Side-chain replacements in a minibinder against translation initiation factor IF-3

This site on bacterial translation initiation factor IF-3 posed a mixed chemical problem. A helical binder of 75 residues had to cover hydrophobic side chains on the target's strands, satisfy the polar backbone of an exposed loop, and accommodate several arginines and lysines. All structures and binding outcomes described here were computed, and no experimental measurement stands behind them.

Target sequence: MKEIRIKRYNVNHWIKATELRVITEDGTQVGIISKQEAMDLADKAGLDLVEISPNAKPPVAKITDFGKFKYEQDKQERKHRKSQKMGDLKEMRFGLKISDHDLDFKAKRVEKFLKDKNKVNIMLRFKGREITHKELGIKVLERVVERLSEVGKPDGEIKAQGMSINITLSPK

Starting binder sequence: RNHMTRKEKFFQLLIYLDEAIKKAKSEEQKEQAKALFDKALDKPKDLDDNIDDAYDFAEDNDYPDYLVDLLYDLI

Modelled complex:
């Protein structure tokens, strides 16, 4: 059975922390302030104080409309759940400079996904200047496809997408 | 096309890294998760790198599949 994530957020007076790192909706970091100061800022903006990261030290709170925030989180949970229900596409990232040992380790994890009858998207994401070596990235993905050829087959050719190259493998 | 904005990704990264702090299996993993969380706050312009690092950390440390998948969705 797959784990179902259910997350509840402390809002406004329900927040128990006495100090919070506060971030506004536009991403501006207010800094570490008292709960009362954070509540006053939220009230002044006509918004709510939502404790988004309770396990951080200090906890992090966002000044936002709670209804909107909850809707966005519920939307992400529904999208993730639908992805799990269609449930047959796994993802694996490979680095450009991956060692042979780490490549084999990750390839074995992909092999397990394929043997469990999942499709797997193999992604190589370029970091910074690595994009100038796209040909080397293609070679890495080709090695991965070859390594997995007995358990999976490509759905098509390697496709570039922004700062990444991708190929999807289907189980044989 | 369901593209999250960079601001949305930033907040989701903080939420997912908080889950990683909660679910850490050792004090070493907990400190690593906290360091990633702090970096996300301290260097928000490095968002893409911070997301990549969070995903790699979660994958390499056997975090639950749902969390690894959620971090992947930010890439």
């Amino acid at each position: 059975m797959k784990e179902i994530r259910i997350k509840r957020y402390n809002v406004n007076h329900w927040i128990k922390a006495t100090e919070l790192r506060v971030i506004t909706e536009d991403g501006t970091q207010v800094g570490i302030i008292s709960k009362q100061e954070a509540m006053d800022l939220a009230d002044k903006a006509g918004l709510d104080l939502v404790e988004i990261s309770p396990n951080a030290k200090p906890p992090v709170a966002k000044i936002t409309d709670f209804g909107k925030f909850k809707y966005e989180q519920d939307k992400q949970e529904r999208k993730h759940r639908k992805s799990q229900k269609m449930g047959d596409l796994k993802e694996m990232r490979f680095g450009l400079k991956i060692s042979d040992h780490d490549l084999d380790f990750k390839a074995k994890r992909v092999e397990k996904f394929l043997k469990d009858k999942n499709k797997v998207n193999i992604m190589l994401r370029f970091k910074g200047r690595e994009i100038t070596h796209k040909e080397l990235g293609i070679k890495v993905l080709e090695r991965v496809v070859e390594r997995l050829s007995e358990v999976g087959k490509p759905d098509g050719e390697i496709k570039a997408q922004g700062m990444s190259i991708n190929i999807t493998l289907s189980p044989k | 096309r369901n593209h999250m904005t960079r601001k949305e990704k930033f907040f989701q990264l903080l939420i997912y890294l908080d889950e990683a702090i909660k679910k850490a299996k050792s004090e070493e993993q907990k400190e690593q998760a906290k360091a990633l969380f702090d970096k996300a706050l301290d260097k928000p312009k490095d968002l893409d790198d911070n997301i990549d690092d969070a995903y790699d950390f979660a994958e390499d440390n056997d975090y639950p599949d749902y969390l690894v998948d959620l971090l992947y969705d930010l890439i």

Round 1 tested D18L in the binder's first helix. The aspartate had rested against target S53 and N55, hydrogen bonding to N55 and to the backbone of N55 and A56. The replacement severely compromised predicted affinity, and the variant could not be placed reliably on the target. Leucine presumably left the loop's polar groups without a partner.

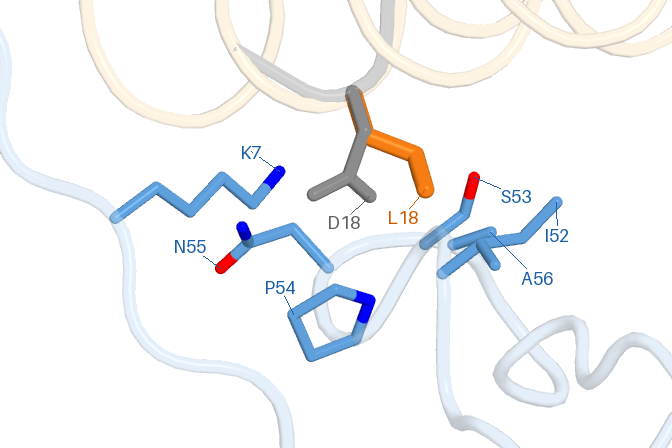
D18L laid onto the earlier pose near target S53, N55 and A56, with the old side chain gray, the new one orange and target residues blue. Each close-up shows one of several predicted models, with close polar atoms joined by dashes; only those that persist from model to model count as bonds in the text.

Round 2 combined I15Y/E59P/L70F. Binder I15 had contacted target I52 and F69, E59 had formed salt bridges with target K106 and R109, and L70 had touched target H80. Against the best design so far, still the starting sequence, modelled binding was judged far worse. No dependable arrangement emerged, and crowding by the aromatic rings could not be distinguished from helix disruption by proline.

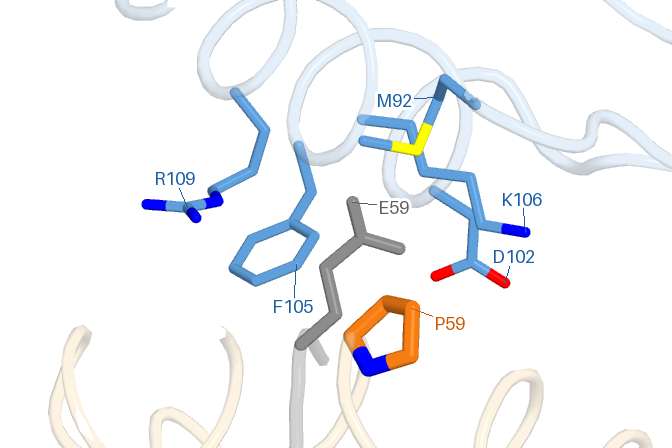
E59P near target M92, K106 and R109.

Round 3 placed a small polar side chain, D18T, where the binder's aspartate had bonded to the target's N55–A56 loop. The variant was dropped, with much weaker predicted binding and no settled position. A hydroxyl apparently could not substitute for a carboxylate that accepts several hydrogen bonds at once.

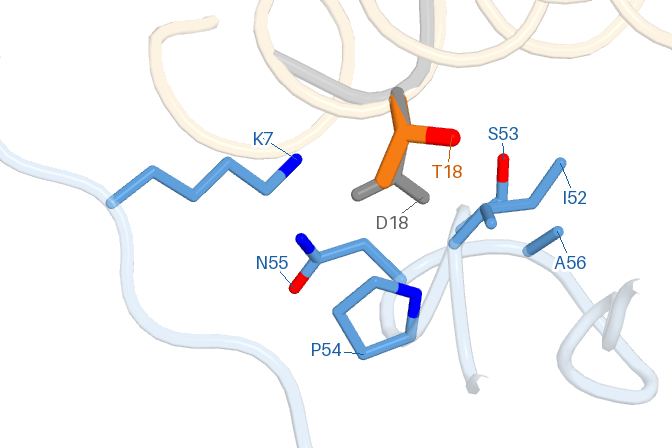
D18T laid onto the earlier pose beside target S53, N55 and A56.

Round 4 introduced L14S/D18H/L41I. Besides the loop contacts of binder D18, this involved L14, whose backbone bonded to target S53, and L41 in the second helix, which lay against target R21 and made a backbone hydrogen bond to target Q29. Grafting these on greatly loosened the predicted grip, leaving the complex undefined. Loss of the aspartate was a plausible cause, though it was not isolated.

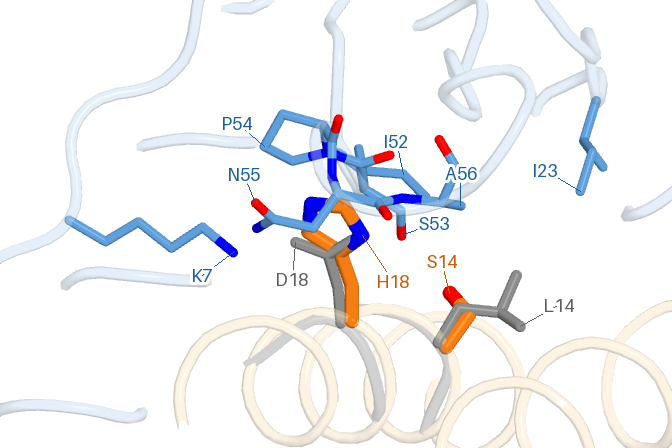
D18H and L14S laid onto the earlier pose near target I23, I52, S53 and N55.

Round 5 examined Q12H/D18L/L70Q. Binder Q12 had hydrogen bonded to target Q73, D18 to the target loop, and L70 had adjoined target H80. The prediction classified this mutant as strongly affinity-reducing, without a trustworthy binding mode. D18L alone had done the same, so little could be learned about its companions.

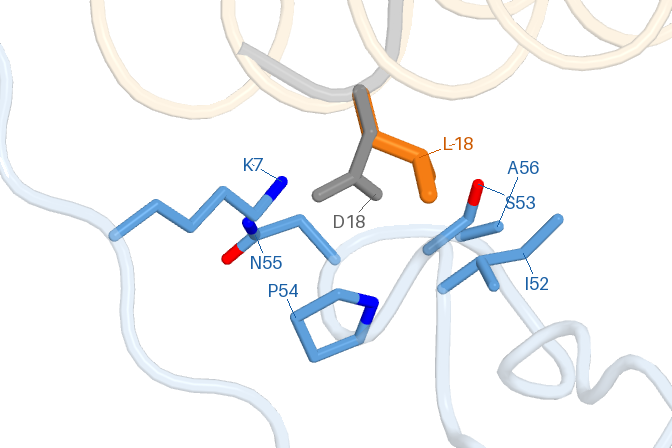
D18L laid onto the earlier pose alongside target S53, P54, N55 and A56.

Round 6 made the replacement I75M at the binder's C-terminus, where isoleucine had contacted target M123 and R125. Introduced into the binder, it improved predicted affinity, and this variant became the best design so far. Methionine retained only the M123 contact. Elsewhere, binder E8 no longer sat near the like-charged target E72, and binder D69 lost its hydrogen bond to target Q84. A flexible, unbranched chain may have fitted M123 better, but the contacts did not clearly explain the gain.

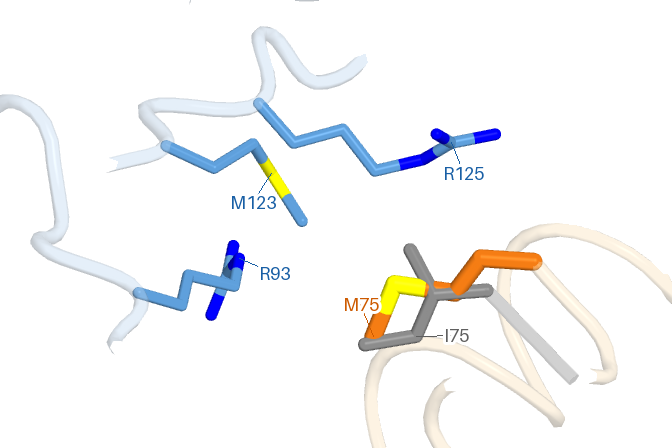
I75M near target R93, M123 and R125.

Round 7 tested F11S, removing a ring in the first helix that had spanned target I23, G27, I52 and K62. Compared with the I75M design, computed binding was judged far worse, and the binder had no reliable placement. Serine was probably too small and polar to cover this largely hydrophobic patch.

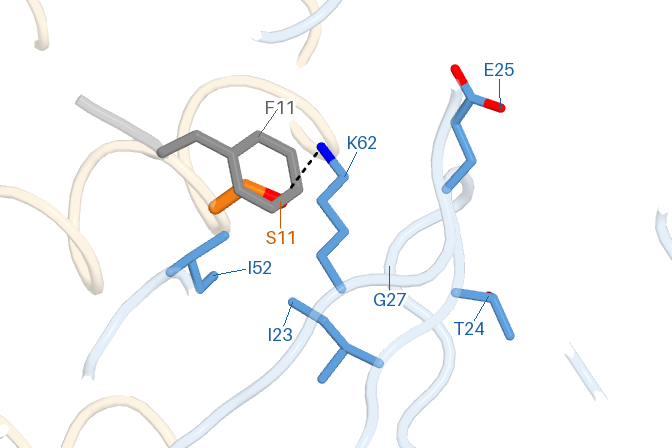
F11S among target I23, G27, I52 and K62.

Round 8 introduced I21K, where the binder's isoleucine had leaned against target N55. The variant was predicted to bind much more weakly and was discarded. Its position on the target was uncertain. The lysine may have been repelled by nearby target K57, or the helix may have needed a hydrophobic residue here.

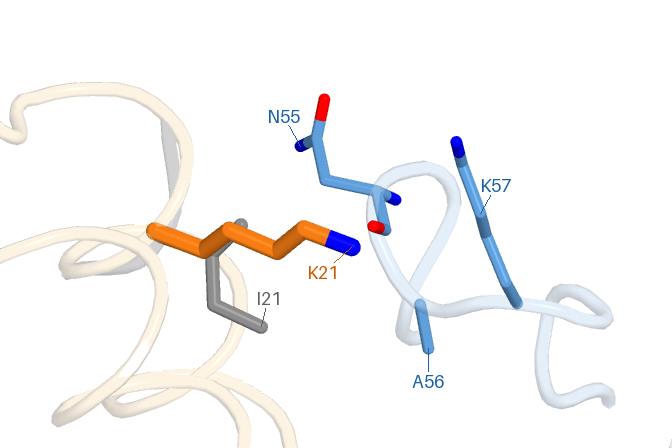
I21K laid onto the earlier pose near target N55, A56 and K57.

Round 9 combined F37V/D53E/E59Q. Binder F37 had contacted target S53, A56 and V60, while D53 by now had no steady partner. Binder E59 had touched target M92 and held target R109 through a salt bridge and a backbone hydrogen bond. Together the replacements left the predicted grip about unchanged and were not retained. Binder V37 only grazed target A56, and E53 found no partner. Binder Q59 lost the salt bridge, kept the other contacts and bonded to the backbone of target R93. Neither the ring nor the charge seemed indispensable, although opposing effects could have cancelled.

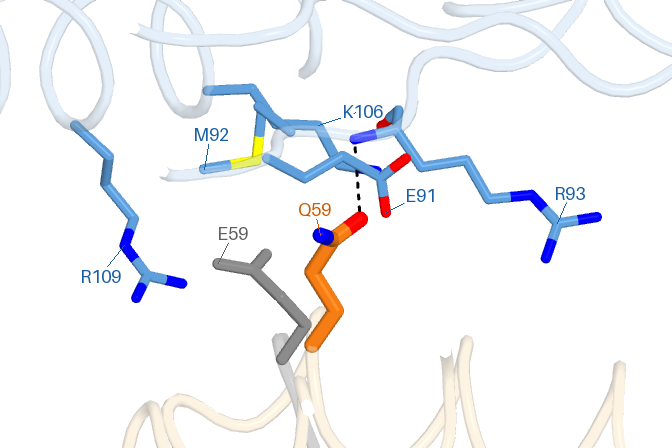
E59Q near target M92, R93 and R109.

Round 10 examined D53I/L70K/M75Y. Binder D53 had lacked a steady contact, L70 had only brushed target H80, and M75 had rested on target M123. The mutant was classified as affinity-reducing in the prediction. Binder I53 remained unengaged, K70 contacted target H80 and paired with target E77, and Y75 lay against target K127. The binder shifted, gaining salt bridges from E59 and D65 to target R93 but losing those from D52, D56 and E59 to target R125, R93 and R109, respectively. The new pairs apparently did not compensate for the displacement.

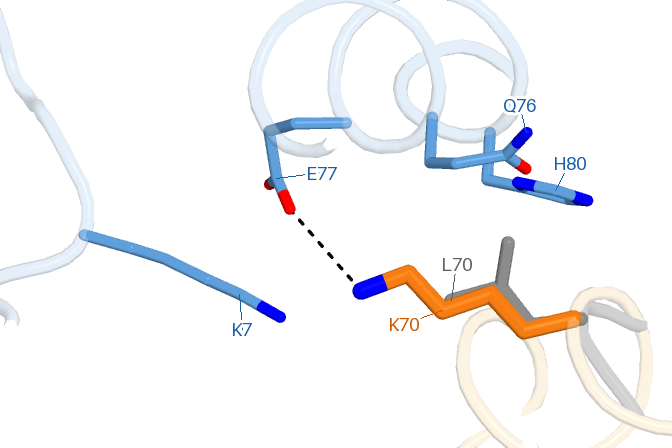
L70K near target E77 and H80, with the old binder laid onto the new pose.

Round 11 tested K7E/K34L/E59R. Binder K7 had lain against target D26, K34 had lacked a steady partner, and E59 had engaged target M92 and R109. These replacements compromised predicted affinity. Binder E7 still touched target D26, L34 reached target K57, and R59 kept M92 but exchanged R109 for a hydrogen bond to the backbone of target E91. Both charge reversals put like charges near each other, a likely cost that could not be assigned to either alone.

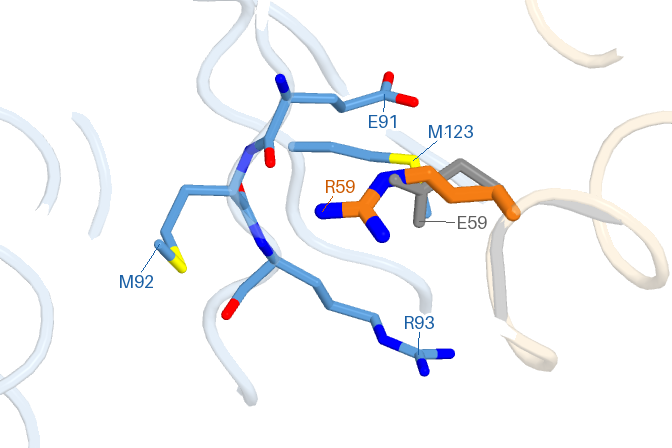
E59R near target E91, M92 and R93, with the old binder laid onto the new pose.

Round 12 made the single replacement L14Q, at the binder residue whose backbone had bonded to target S53. Its modelled binding was judged far worse than that of the best design so far, and no credible complex resulted. Glutamine could make the same backbone bond, so the side chain probably mattered, as a hydrophobic group near target I23 and I52 or within the binder's core.

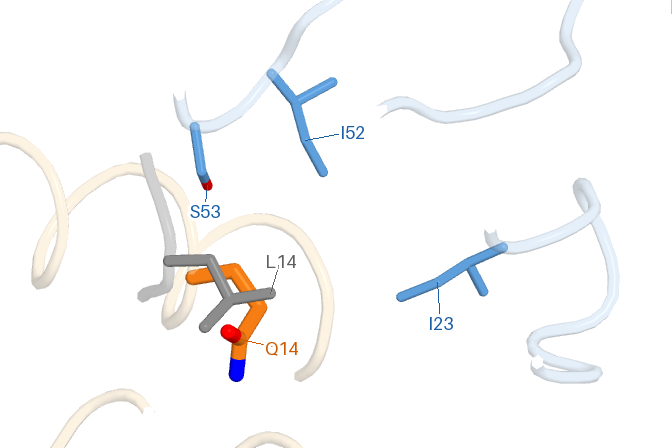
L14Q beside target I23, I52 and S53.

Round 13 combined L14E/L41A/Y72H. Binder L14 had bonded to target S53, and L41 had met target R21 and Q29. Binder Y72, in the fourth helix, had contacted target E91 and M123 and hydrogen bonded to E91 and N121. The variant was dropped, with far poorer predicted binding and an unresolved orientation. Another polar residue at position 14 may have sufficed, leaving the other replacements unassessed.

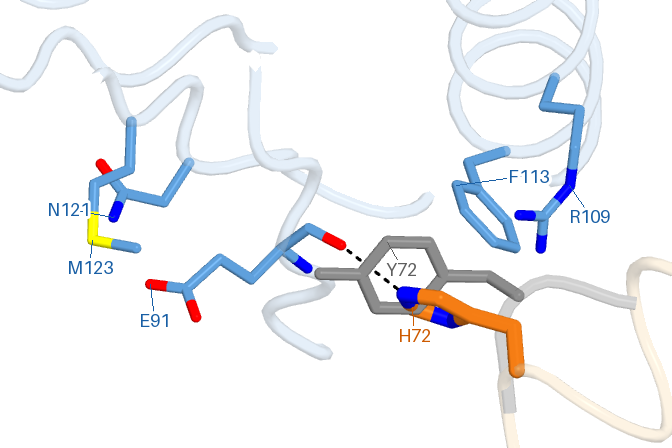
Y72H near target E91, N121 and M123.

Round 14 tested E59P alone, replacing the third-helix glutamate that had engaged target M92 and R109. Grafting it onto the best design so far loosened the predicted grip. Proline made only glancing contact with target F105 and R109, and binder Y72 and M75 both lost target M123. Removal of the salt bridge, with some distortion of the helix, was the likely cause. The penalty was smaller than in round 2, suggesting that I15Y or L70F had contributed there.

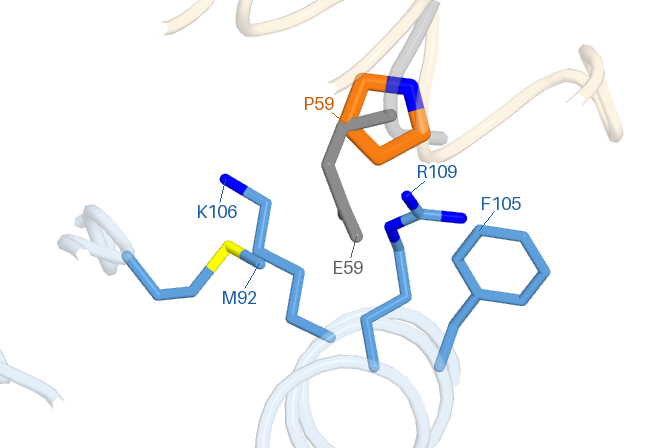
E59P beside target M92, F105 and R109.

Round 15 introduced Y16L/K34Q/F37L. Binder Y16 had barely reached target Q76, K34 had made no steady contact, and F37 had covered target S53, A56 and V60. The mutant was classified as affinity-enhancing in the prediction and became the best design so far. Binder L16 lightly touched target R5, L37 kept target A56, and Q34 contacted target A56 and K57, hydrogen bonding to the K57 backbone. Binder L14 and I21 gained contacts with target I52 and A56, respectively, although binder K30 approached the like-charged K57. A neutral amide and a smaller hydrophobic residue may have seated the loop more closely, but no single replacement could be credited.

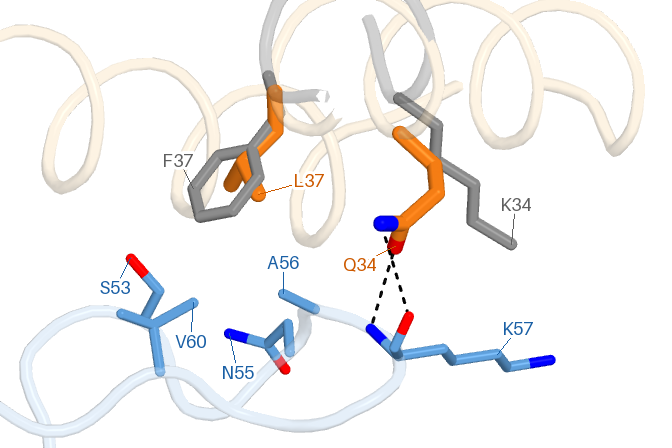
F37L and K34Q near target S53, A56, K57 and V60.

Round 16 examined I15E/I21N/K22R. Binder I15 had contacted target F69, I21 had contacted target N55 and A56, and K22 had touched N55. Introduced together, they severely compromised predicted affinity. Binder E15 paired with target K7, bonded to Y9 and touched I52, but left F69. Binder N21 bonded to the backbone of target N55, which R22 scarcely reached. The bond from binder Q12 to target Q73 and the salt bridge from binder E19 to target R5 disappeared. The new polar contacts probably could not repay the lost hydrophobic packing.

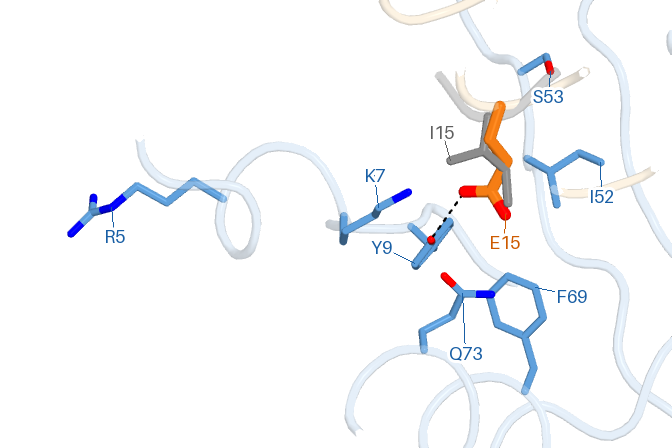
I15E among target K7, Y9, I52 and F69.

Round 17 tested L41I alone, where the binder's leucine had touched target R21 and bonded through its backbone to target Q29. Against the best design so far, computed binding was judged equivalent, and the replacement was not adopted. Isoleucine preserved both interactions, suggesting that either isomer fitted and that L14S and D18H were the likelier causes in round 4.

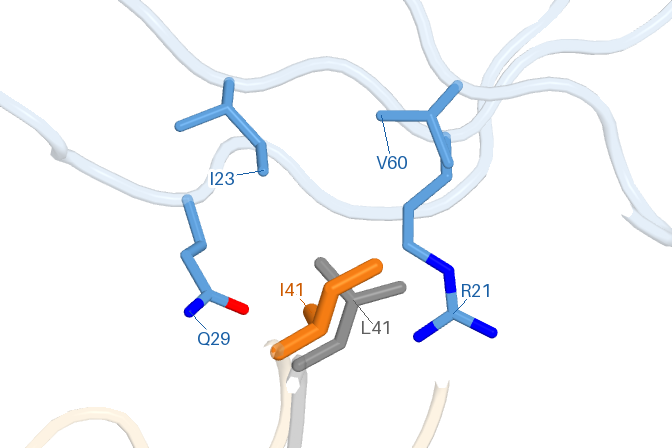
L41I near target R21, I23 and Q29.

Round 18 made the replacement Y66F in the fourth helix, where tyrosine had contacted target E3 and R5. The variant brought no clear predicted gain or loss and was not kept. Phenylalanine retained target E3 and exchanged R5 for H80. Binder D62 gained a salt bridge to target R109, while binder E19 lost its bridge to target R5 and F11 lost target I52. The hydroxyl therefore appeared dispensable.

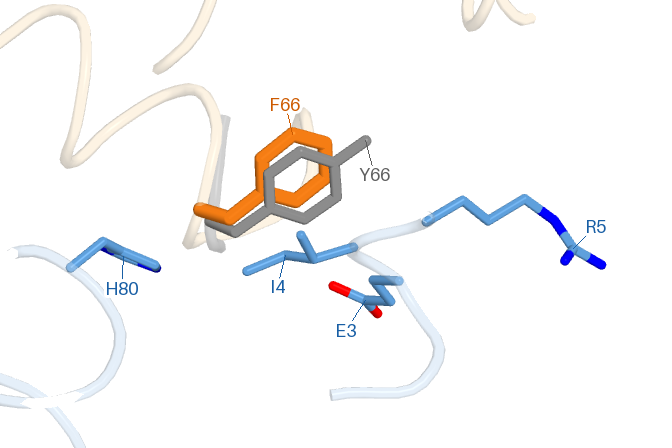
Y66F near target E3, R5 and H80.

The best design overall came from round 15 and carried Y16L/K34Q/F37L/I75M. It was predicted to bind far better than the starting design, with a confidently modelled interface.

Final binder sequence: RNHMTRKEKFFQLLILLDEAIKKAKSEEQKEQAQALLDKALDKPKDLDDNIDDAYDFAEDNDYPDYLVDLLYDLM

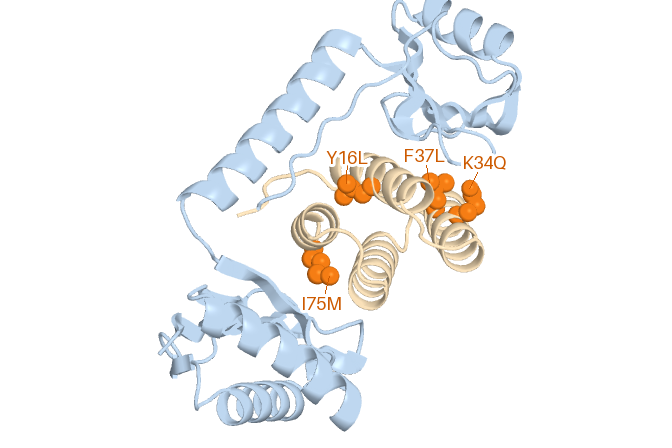
The final complex, with the target pale blue, the binder pale orange and side chains that differ from the start as orange spheres.

The predictions favored an interface anchored by the binder's first helix. They called for a large hydrophobic residue such as F11 over target I23 and I52, leucine at 14, isoleucine at 21 and, less certainly, at 15, and aspartate at 18 to bond to the target's N55–A56 loop. Glutamine at binder position 34 and leucine at 37, favored as a set with L16, adjoined that loop. On the other flank, binder D48, D52, D56 and E59 met the basic target residues R125, R93 and R109, while Y72 and M75 covered target M123. Of these, only positions 59 and 75 were varied singly, favoring glutamate over proline and methionine over isoleucine. Conservative replacements at binder positions 41 and 66 were tolerated. The predictions argued against removing the aspartate at 18, making the first helix's hydrophobic face polar, placing proline at 59 and, more tentatively, reversing charges that complemented the target.